The target was the bacterial transcriptional activator domain-containing protein from Rhizocola hellebori, possibly only one domain of it. The binder was a nanobody of 118 residues, which meets its target mainly through three loops, CDR1, CDR2 and CDR3. Structures and binding effects alike were computed, not measured; they are plausible, but remain predictions. Both chains were numbered sequentially.

Target: MDAEELGHALASNFHDDLLPELADEDWLCNEAEWFRQLRLHALESLSERLTHAGWFGAAVDVAMRAVRVDPFRESAHQTLIQAYLAEGNQLAAQRQYQSYRDILHREMGLQPTDRLTQLLAAA

Starting design: QVQLQESGGGLVQPGGSLRLSCAASGSIFSIFAMGWYRQVPGKERELVATITSDGSTGFADSARGRFTISRGNAKNTVYLQMNNLKPEDTAVYYCWSLGADGDTERTWGQGTQVTVSS

A model of the two together, with the target as the first chain:
């Protein structure tokens, strides 16, 4: 299965976790975390491919799913911002950055990396 | 399903130092951040410091420059080194952890008392 086929399969049939009732077992937690990371990488990769293909609405939708899975993951927010910028929706891109910055600072005392501000400045 | 055990609190003079420890057990592989909050009686808990699984650190303004946070070799223990302590640092310090499952609710330890007085 190539990356495009994997991305389509994951996007169309994806769940939060494969075995949520068993996620509390230590060995099952490791496997569930593996699937979670696979899901996150697949969603980001699919959104990037959709953005490059000009399917901006689908790219945004897929990237929003990645952000919902992990709101503290910078690469998910970067993917969503890139999709907004490619769509020409600079206000949504800026709002997404501010939302991420605010939650990251409030919950963690952290700041986004310069990659996000550079991305917004180049647009 | 994460359990947190704090230690290291106590009484110290102004200008002194303390090192707090927090050990996590249970479902620790899903933890993506650990850290400390503190609570002065009658006030809401406030952030002190954060350390993420990749080693990034964050601090509240009141702690920046005086406190450091680090993680042990197994990444299931975190340490808060508190230097140049002031009376306003007197509080109960709570260790916390946050999982990567999209849940923004922290798991809390029982707390350890830090008292700074002359």
């Amino acid at each position: 299965m190539d990356a495009e086929e994997l991305g389509h399969a994951l996007a169309s049939n994806f769940h939060d976790d494969l075995l949520p009732e068993l996620a509390d077992e230590d060995w099952l937690c490791n496997e569930a975390e593996w699937f979670r990371q696979l899901r996150l990488h697949a969603l980001e990769s699919l959104s990037e491919r959709l953005t490059h293909a000009g399917w901006f609405g689908a790219a945004v939708d897929v990237a929003m799913r990645a952000v919902r899975v992990d709101p503290f993951r910078e690469s998910a927010h970067q993917t969503l911002i890139q999709a907004y910028l490619a769509e020409g929706n600079q206000l949504a891109a800026q709002r997404q950055y501010q939302s991420y910055r605010d939650i990251l600072h409030r919950e963690m005392g952290l700041q986004p990396t310069d990659r996000l501000t550079q991305l917004l400045a180049a647009a | 399903q994460v359990q947190l055990q704090e230690s290291g609190g106590g009484l110290v003079q102004p200008g002194g130092s303390l090192r707090l420890s927090c050990a996590a057990s249970g479902s620790i592989f899903s933890i993506f951040a650990m850290g400390w909050y503190r609570q002065v009686p009658g006030k809401e808990r406030e952030l002190v410091a954060t350390i993420t699984s990749d080693g990034s650190t964050g601090f509240a303004d009141s702690a920046r420059g005086r406190f450091t946070i680090s993680r042990g070799n197994a990444k299931n223990t975190v340490y808060l080194q508190m230097n140049n302590l002031k009376p306003e640092d007197t509080a109960v310090y709570y260790c916390w952890s946050l999982g990567a499952d999209g849940d923004t609710e922290r798991t809390w330890g029982q707390g350890t008392q830090v008292t700074v007085s002359s």

The starting design had no confidently modelled pose, so none of its contacts could be read. Its CDR3 ran Trp96, Ser97, Leu98, Gly99, Ala100, Asp101; its CDR1 included Ile28, Phe29 and Phe32, and its CDR2 Thr50, Thr52 and Ser56. It was the first "best design so far".

Trial 1 joined Ser56Asp + Leu98Asn. According to the prediction, this variant bound the target worse than the best design so far, which was kept. Ser56 sat in CDR2 and Leu98 in CDR3. Neither design gave a trustworthy pose, so no contact explained the drop. One inference is that Asn98, being polar, gave up greasy surface that Leu98 had offered.

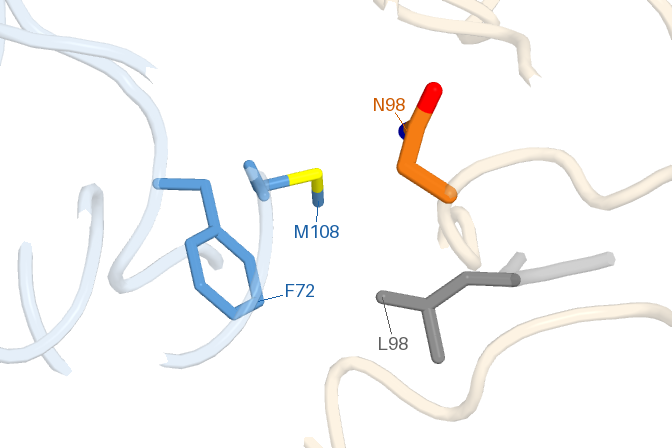
Close-up of Leu98Asn, with the old side chain in gray, the new one in orange, and target residues Phe72 and Met108 in blue. In every panel, a dashed line is a polar contact in that particular model; only those that persist from model to model count as bonds in the text.

Trial 2 joined Leu98Met + Asp101Phe, both in CDR3. Taken together, the edits appeared binding-neutral in the prediction, and the best design so far stayed in place. The pose was again uncertain, so contacts could not say why. Met and Leu are both hydrophobic and similar in size, which may be why little changed at 98; the effect of Phe101 could not be separated.

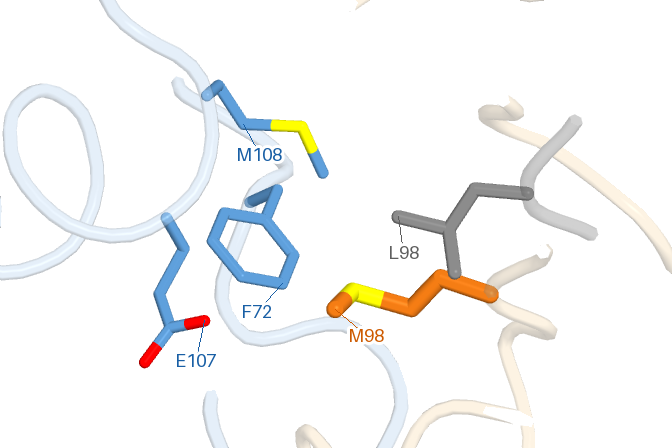
Close-up of Leu98Met beside target residues Phe72, Glu107 and Met108.

Trial 3 joined Thr50Gly + Ser56Thr + Leu98Trp. With these edits, the binder was predicted to grip the target better, and it became the best design so far. A confident pose now appeared. Trp98 packed on the target's Phe72, Ile103 and Glu107, Gly50 lightly touched Glu107 and Met108, and Thr56 brushed Met108 and Leu110. The broad aromatic face of Trp98 probably suited this largely greasy patch, but the three edits came together and the credit could not be divided.

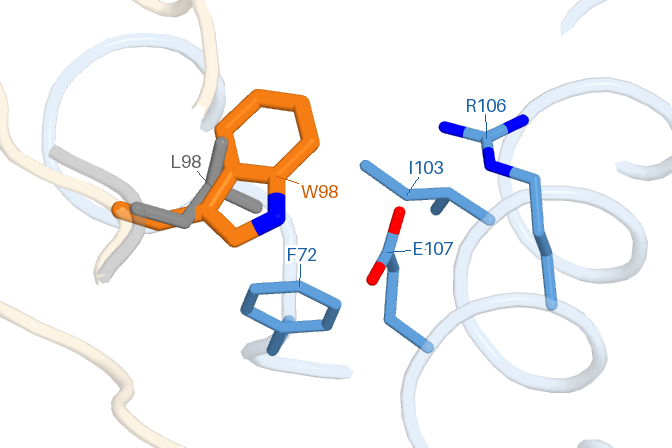
Close-up of Leu98Trp, the old binder laid onto the new pose, with target residues Phe72, Ile103, Arg106 and Glu107.

Trial 4 made one edit, Gly50Thr, in CDR2. The variant's affinity was estimated to be lower than that of the best design so far, which was kept. Gly50 had lain lightly against the target's Glu107 and Met108; with Thr50 the confident pose was gone. This edit stood alone, so the loss belonged to it. Probably the added side chain was too bulky for a close approach.

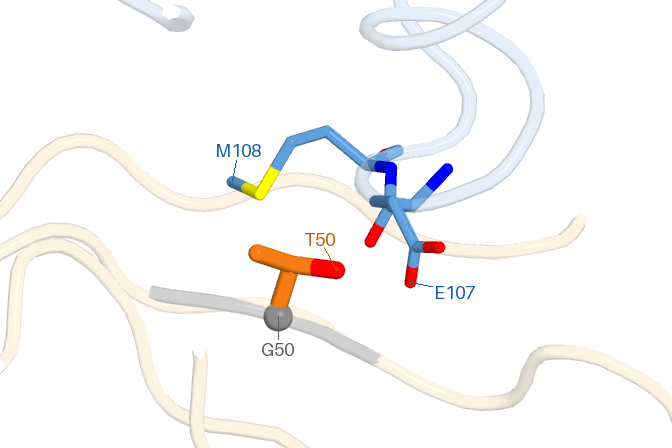
Close-up of Gly50Thr, the variant laid onto the earlier design's pose, with target residues Glu107 and Met108.

Trial 5 made one edit, Trp96Tyr, in CDR3. With it applied, binding was predicted to go down sharply, and the best design so far was unchanged. Trp96 had packed on the target's Glu107, and no reliable pose survived its replacement. Tyr is also aromatic, so aromaticity alone was evidently not enough; the larger surface of Trp may have been what counted.

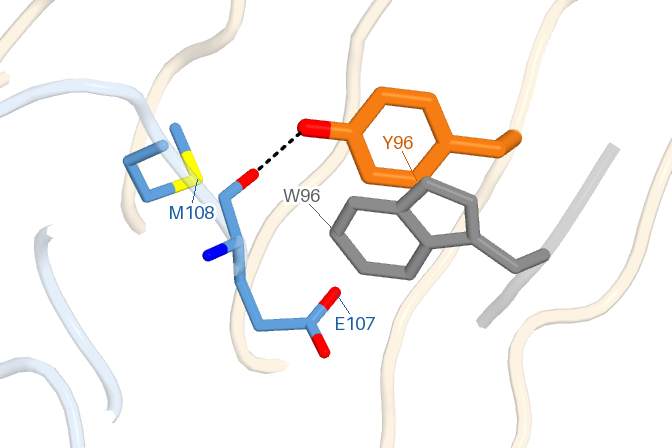
Close-up of Trp96Tyr beside target residues Glu107 and Met108.

Trial 6 joined Ile28Asn + Ser53Gly. According to the prediction, the variant bound worse than the best design so far, which was kept. In CDR1, Ile28 had made light contact with the target's Glu25 and Cys29, and Asn28 held neither steadily. In CDR2, Ser53 had touched Glu33, Arg36 and Asp70; Gly53, with no side chain to offer, did not. The binder's Phe32 also shifted off Phe72 toward Arg36 and Val69, while Trp96 gained Met108. The lost side-chain contacts probably outweighed those gains.

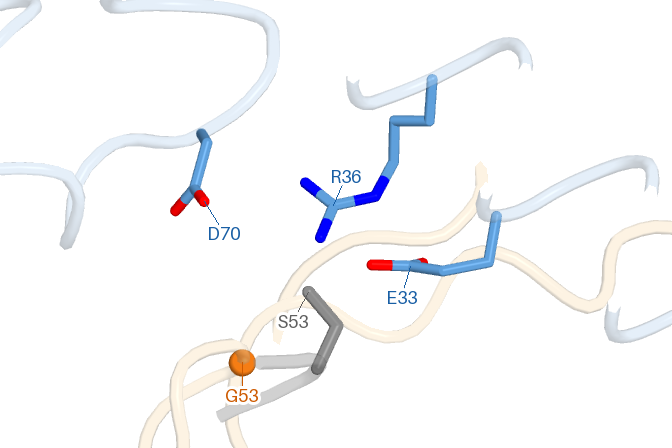
Close-up of Ser53Gly beside target residues Glu33, Arg36 and Asp70.

Trial 7 joined Ile51Ala + Thr56Leu + Trp98Ile. Taken together, these edits appeared to disfavor binding strongly in the prediction, so the best design so far stood. Ile51 and Thr56, both in CDR2, had only touched the target's Met108, with Thr56 also reaching Leu110, whereas Trp98 had packed on Phe72, Ile103 and Glu107. All of this was lost with the confident pose. Ile98 is greasy but much smaller than Trp, a likely part of the loss, though the trial did not isolate it.

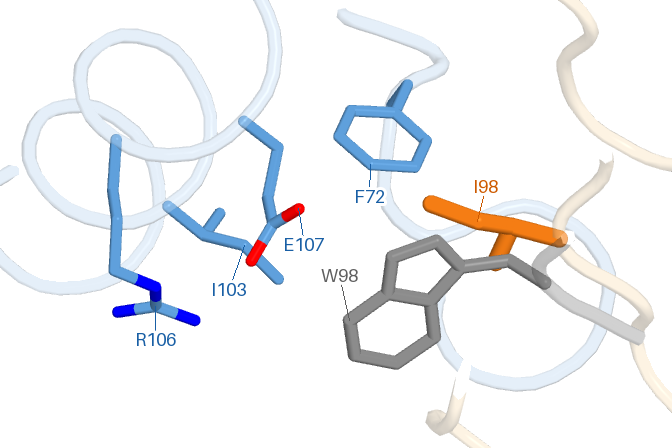
Close-up of Trp98Ile beside target residues Phe72, Ile103, Arg106 and Glu107.

Trial 8 joined Phe32Ser + Gly50Asn + Trp96Pro, one edit in each loop. With them, the binder was predicted to grip the target far worse, and it was set aside. Phe32 had packed on the target's Pro71 and Phe72, Gly50 had touched Glu107 and Met108, and Trp96 had packed on Glu107. None of these contacts could be placed afterward. Replacing two large aromatic side chains with small ones probably stripped away much of the buried surface.

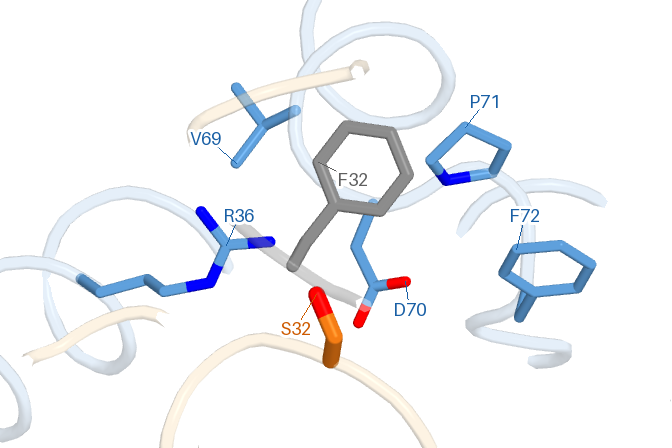
Close-up of Phe32Ser beside target residues Arg36, Val69, Asp70, Pro71 and Phe72.

Trial 9 made one edit, Phe32Ile, in CDR1. The variant's affinity was estimated to be higher than that of the best design so far, and it took that place. Phe32 had packed on the target's Pro71 and Phe72; Ile32 kept both and added Arg36 and Asp70. Elsewhere, Ile28 packed on Cys29, Trp98 reached Pro71, and the binder's Asp101 formed a salt bridge with Arg39. The more compact, still greasy Ile probably let the surfaces settle closer together.

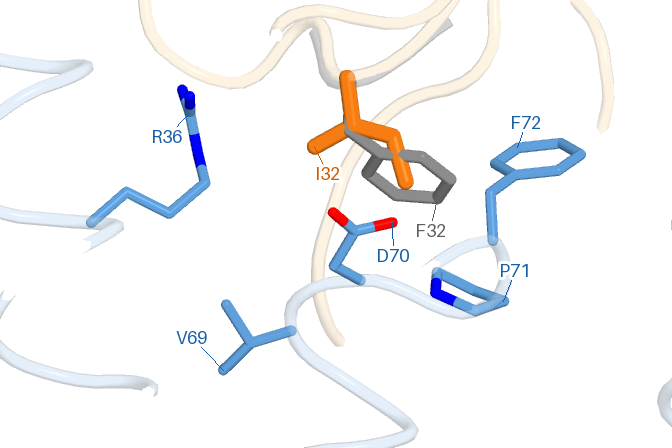
Close-up of Phe32Ile beside target residues Arg36, Val69, Asp70, Pro71 and Phe72.

Trial 10 joined Gly50Lys + Ala100Gly. With both applied, binding was predicted to go down sharply, and the best design so far was kept. Gly50 had touched Glu107 and Met108, and Ala100, in CDR3, had packed on the target's Val69. The confident pose disappeared. Lys could in principle have paired with acidic Glu107, but its long side chain was probably too large for this close spot.

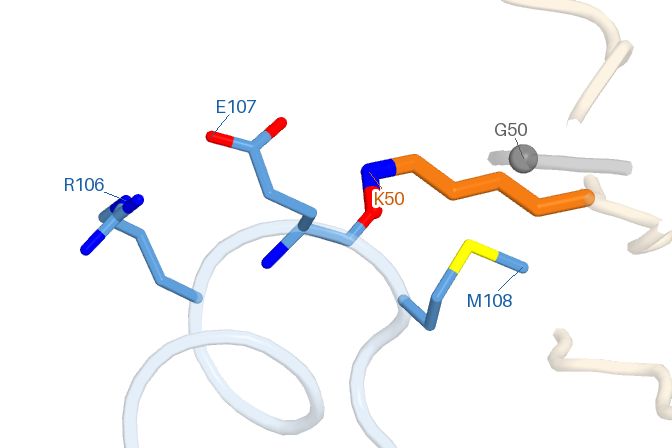
Close-up of Gly50Lys beside target residues Arg106, Glu107 and Met108.

Trial 11 joined Ile32Phe + Ala100Pro. According to the prediction, the variant bound worse than the best design so far, which stayed. Phe32 still packed on the target's Arg36, Asp70 and Pro71, but exchanged Phe72 for Val69. Pro100 lost Ala100's packing on Val69. Also gone were Ser53's hydrogen bond to Glu33, Asp101's salt bridge with Arg39, and its backbone pairing with Arg68. Losing those polar links probably hurt, though neither edit could be blamed alone.

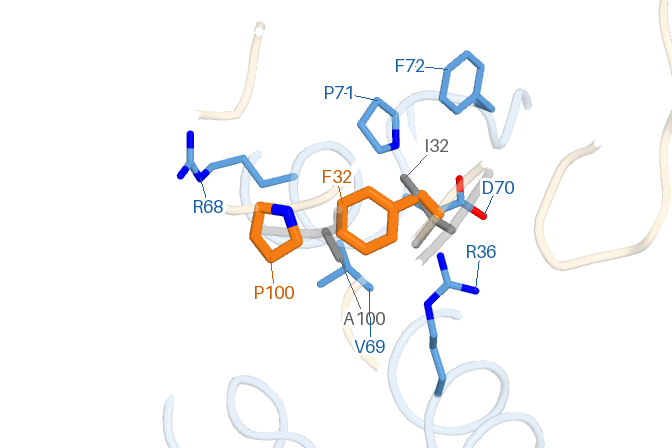
Close-up of Ile32Phe and Ala100Pro beside target residues Arg36, Arg68, Val69, Asp70, Pro71 and Phe72.

Trial 12 made one edit, Gly58Ile, in CDR2. Taken on its own, it appeared to disfavor binding strongly in the prediction, and the best design so far did not change. Gly58 had just touched the target's Met108 and Leu110; with Ile58 no confident pose remained. Ile is greasy, as are those neighbors, so bulk is the likelier problem than polarity.

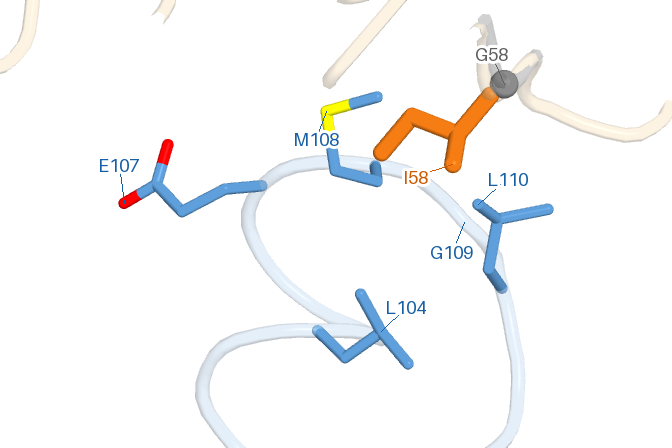
Close-up of Gly58Ile, the variant laid onto the earlier design's pose, with target residues Leu104, Glu107, Met108, Gly109 and Leu110.

Trial 13 joined Phe29Ser + Thr52Leu. With these edits, the binder was predicted to grip the target far better, and it became the best design so far. In CDR1, Phe29 had packed on the target's Leu28 and Cys29; Ser29 gave that up but kept the backbone hydrogen bond to Arg36. In CDR2, Leu52 packed on Phe72 and Met108, just as Thr52 had. Asp101 gained a backbone hydrogen bond with Val69. Leu's greasier side chain probably suited Phe72 and Met108 better, but the contacts did not account for so large a gain, nor show how the edits shared it.

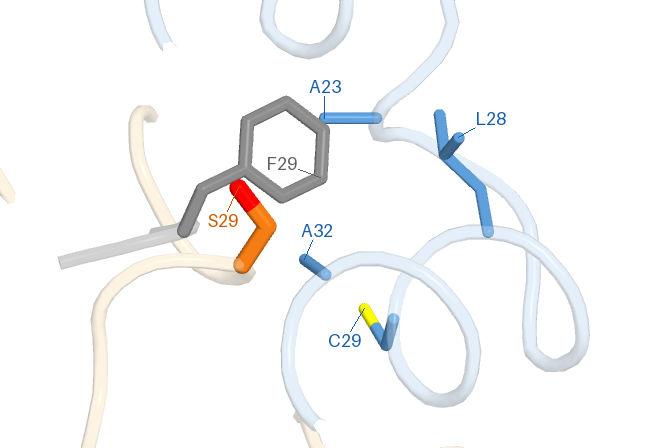
Close-up of Phe29Ser beside target residues Ala23, Leu28, Cys29 and Ala32.

Trial 14 joined Ile31Met + Thr57Arg + Asp101Tyr. The variant's affinity was estimated to be lower than that of the best design so far, which was kept. Met31, in CDR1, lost a light touch on Arg36, while Arg57, in CDR2, kept Thr57's light contacts with Met108 and Leu110. Tyr101 packed on the target's His15, Arg39 and Val69, but lost the backbone bond with Val69 and the salt bridge. Having no negative charge to pair with Arg39 was probably a cost.

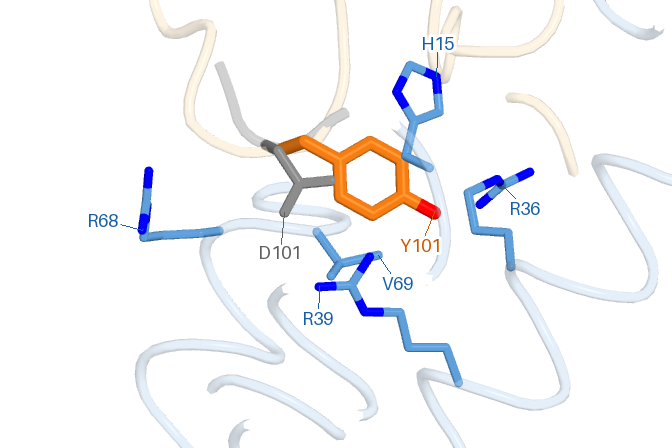
Close-up of Asp101Tyr beside target residues His15, Arg36, Arg39, Arg68 and Val69.

Trial 15 joined Ser53Arg + Phe59Ile + Gly102Arg. With all three applied, binding was predicted to go down, and the best design so far stood. Arg53 gained a salt bridge with the target's Glu33 and contacts with Trp27, but brought its positive charge close to Arg36, a likely penalty. Ile59, in CDR2, lost Phe59's backbone pairing with Met108, and Arg102, in CDR3, lost a light touch on Arg68. Asp101's salt bridge with Arg39 also vanished, as did Ile32's packing on Arg36.

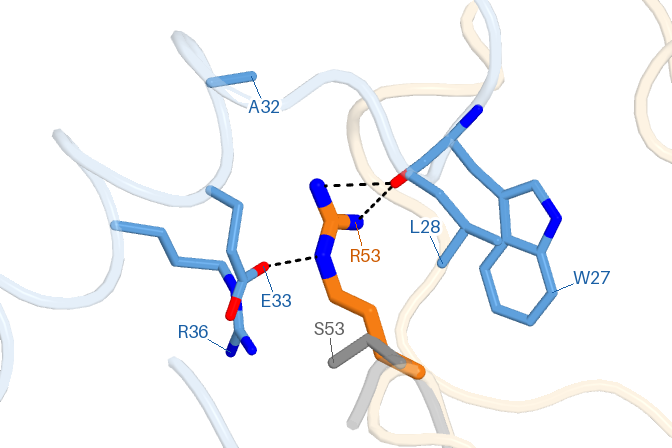
Close-up of Ser53Arg beside target residues Trp27, Leu28, Ala32, Glu33 and Arg36.

Trial 16 joined Ile32Phe + Gly50Asn + Ile51Leu. According to the prediction, the variant bound far worse than the best design so far, which was kept. Phe32 held only Arg36, losing Asp70, Pro71 and Phe72. Asn50 gained a hydrogen bond to the backbone of Glu107 and packed on Met108, yet Leu51 lost its touch on Met108, Ala33 came off Phe72, and Ser29's backbone bond to Arg36 broke. The larger side chain at 50 probably displaced the binder, though its share could not be separated.

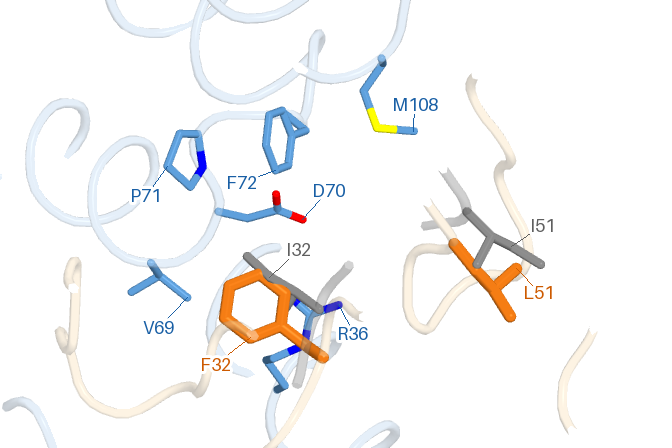
Close-up of Ile32Phe and Ile51Leu beside target residues Arg36, Val69, Asp70, Pro71, Phe72 and Met108.

The overall best was therefore the design from Trial 13, predicted to bind far better than the starting design, with a confident modelled interface.

Final design: QVQLQESGGGLVQPGGSLRLSCAASGSISSIIAMGWYRQVPGKERELVAGILSDGTTGFADSARGRFTISRGNAKNTVYLQMNNLKPEDTAVYYCWSWGADGDTERTWGQGTQVTVSS

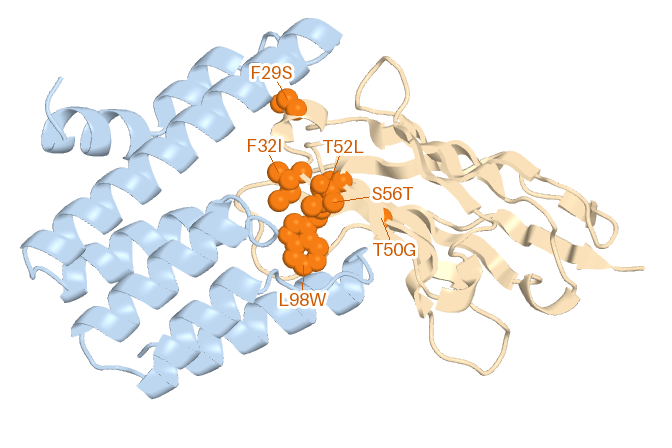
The whole final complex, target in pale blue and binder in pale orange, with the side chains that differ from the start shown as orange spheres.

For this target, the predictions favored a greasy core ringed by a few polar links. At the core, the target's Pro71, Phe72, Ile103 and Met108 called for large or compact hydrophobic side chains: Trp98, Ile32 and probably Leu52. Trp96, against Glu107, was not replaceable by Tyr. Ile32 beat Phe32 in a direct comparison; the support for Trp98 and Leu52 came only from combined edits.

Positions 50 and 58 favored Gly. Thr50 and Ile58 each failed alone in the predictions, and every larger residue tried at 50 after the pose appeared came with a loss. At the rim, the predictions favored keeping Asp101 for Arg39 and small, polar Ser53 for Glu33, though the evidence at both came from mixed edits. What to avoid, then, was bulk at 50 and 58, small or polar replacements in the greasy core, and added positive charge near Arg36.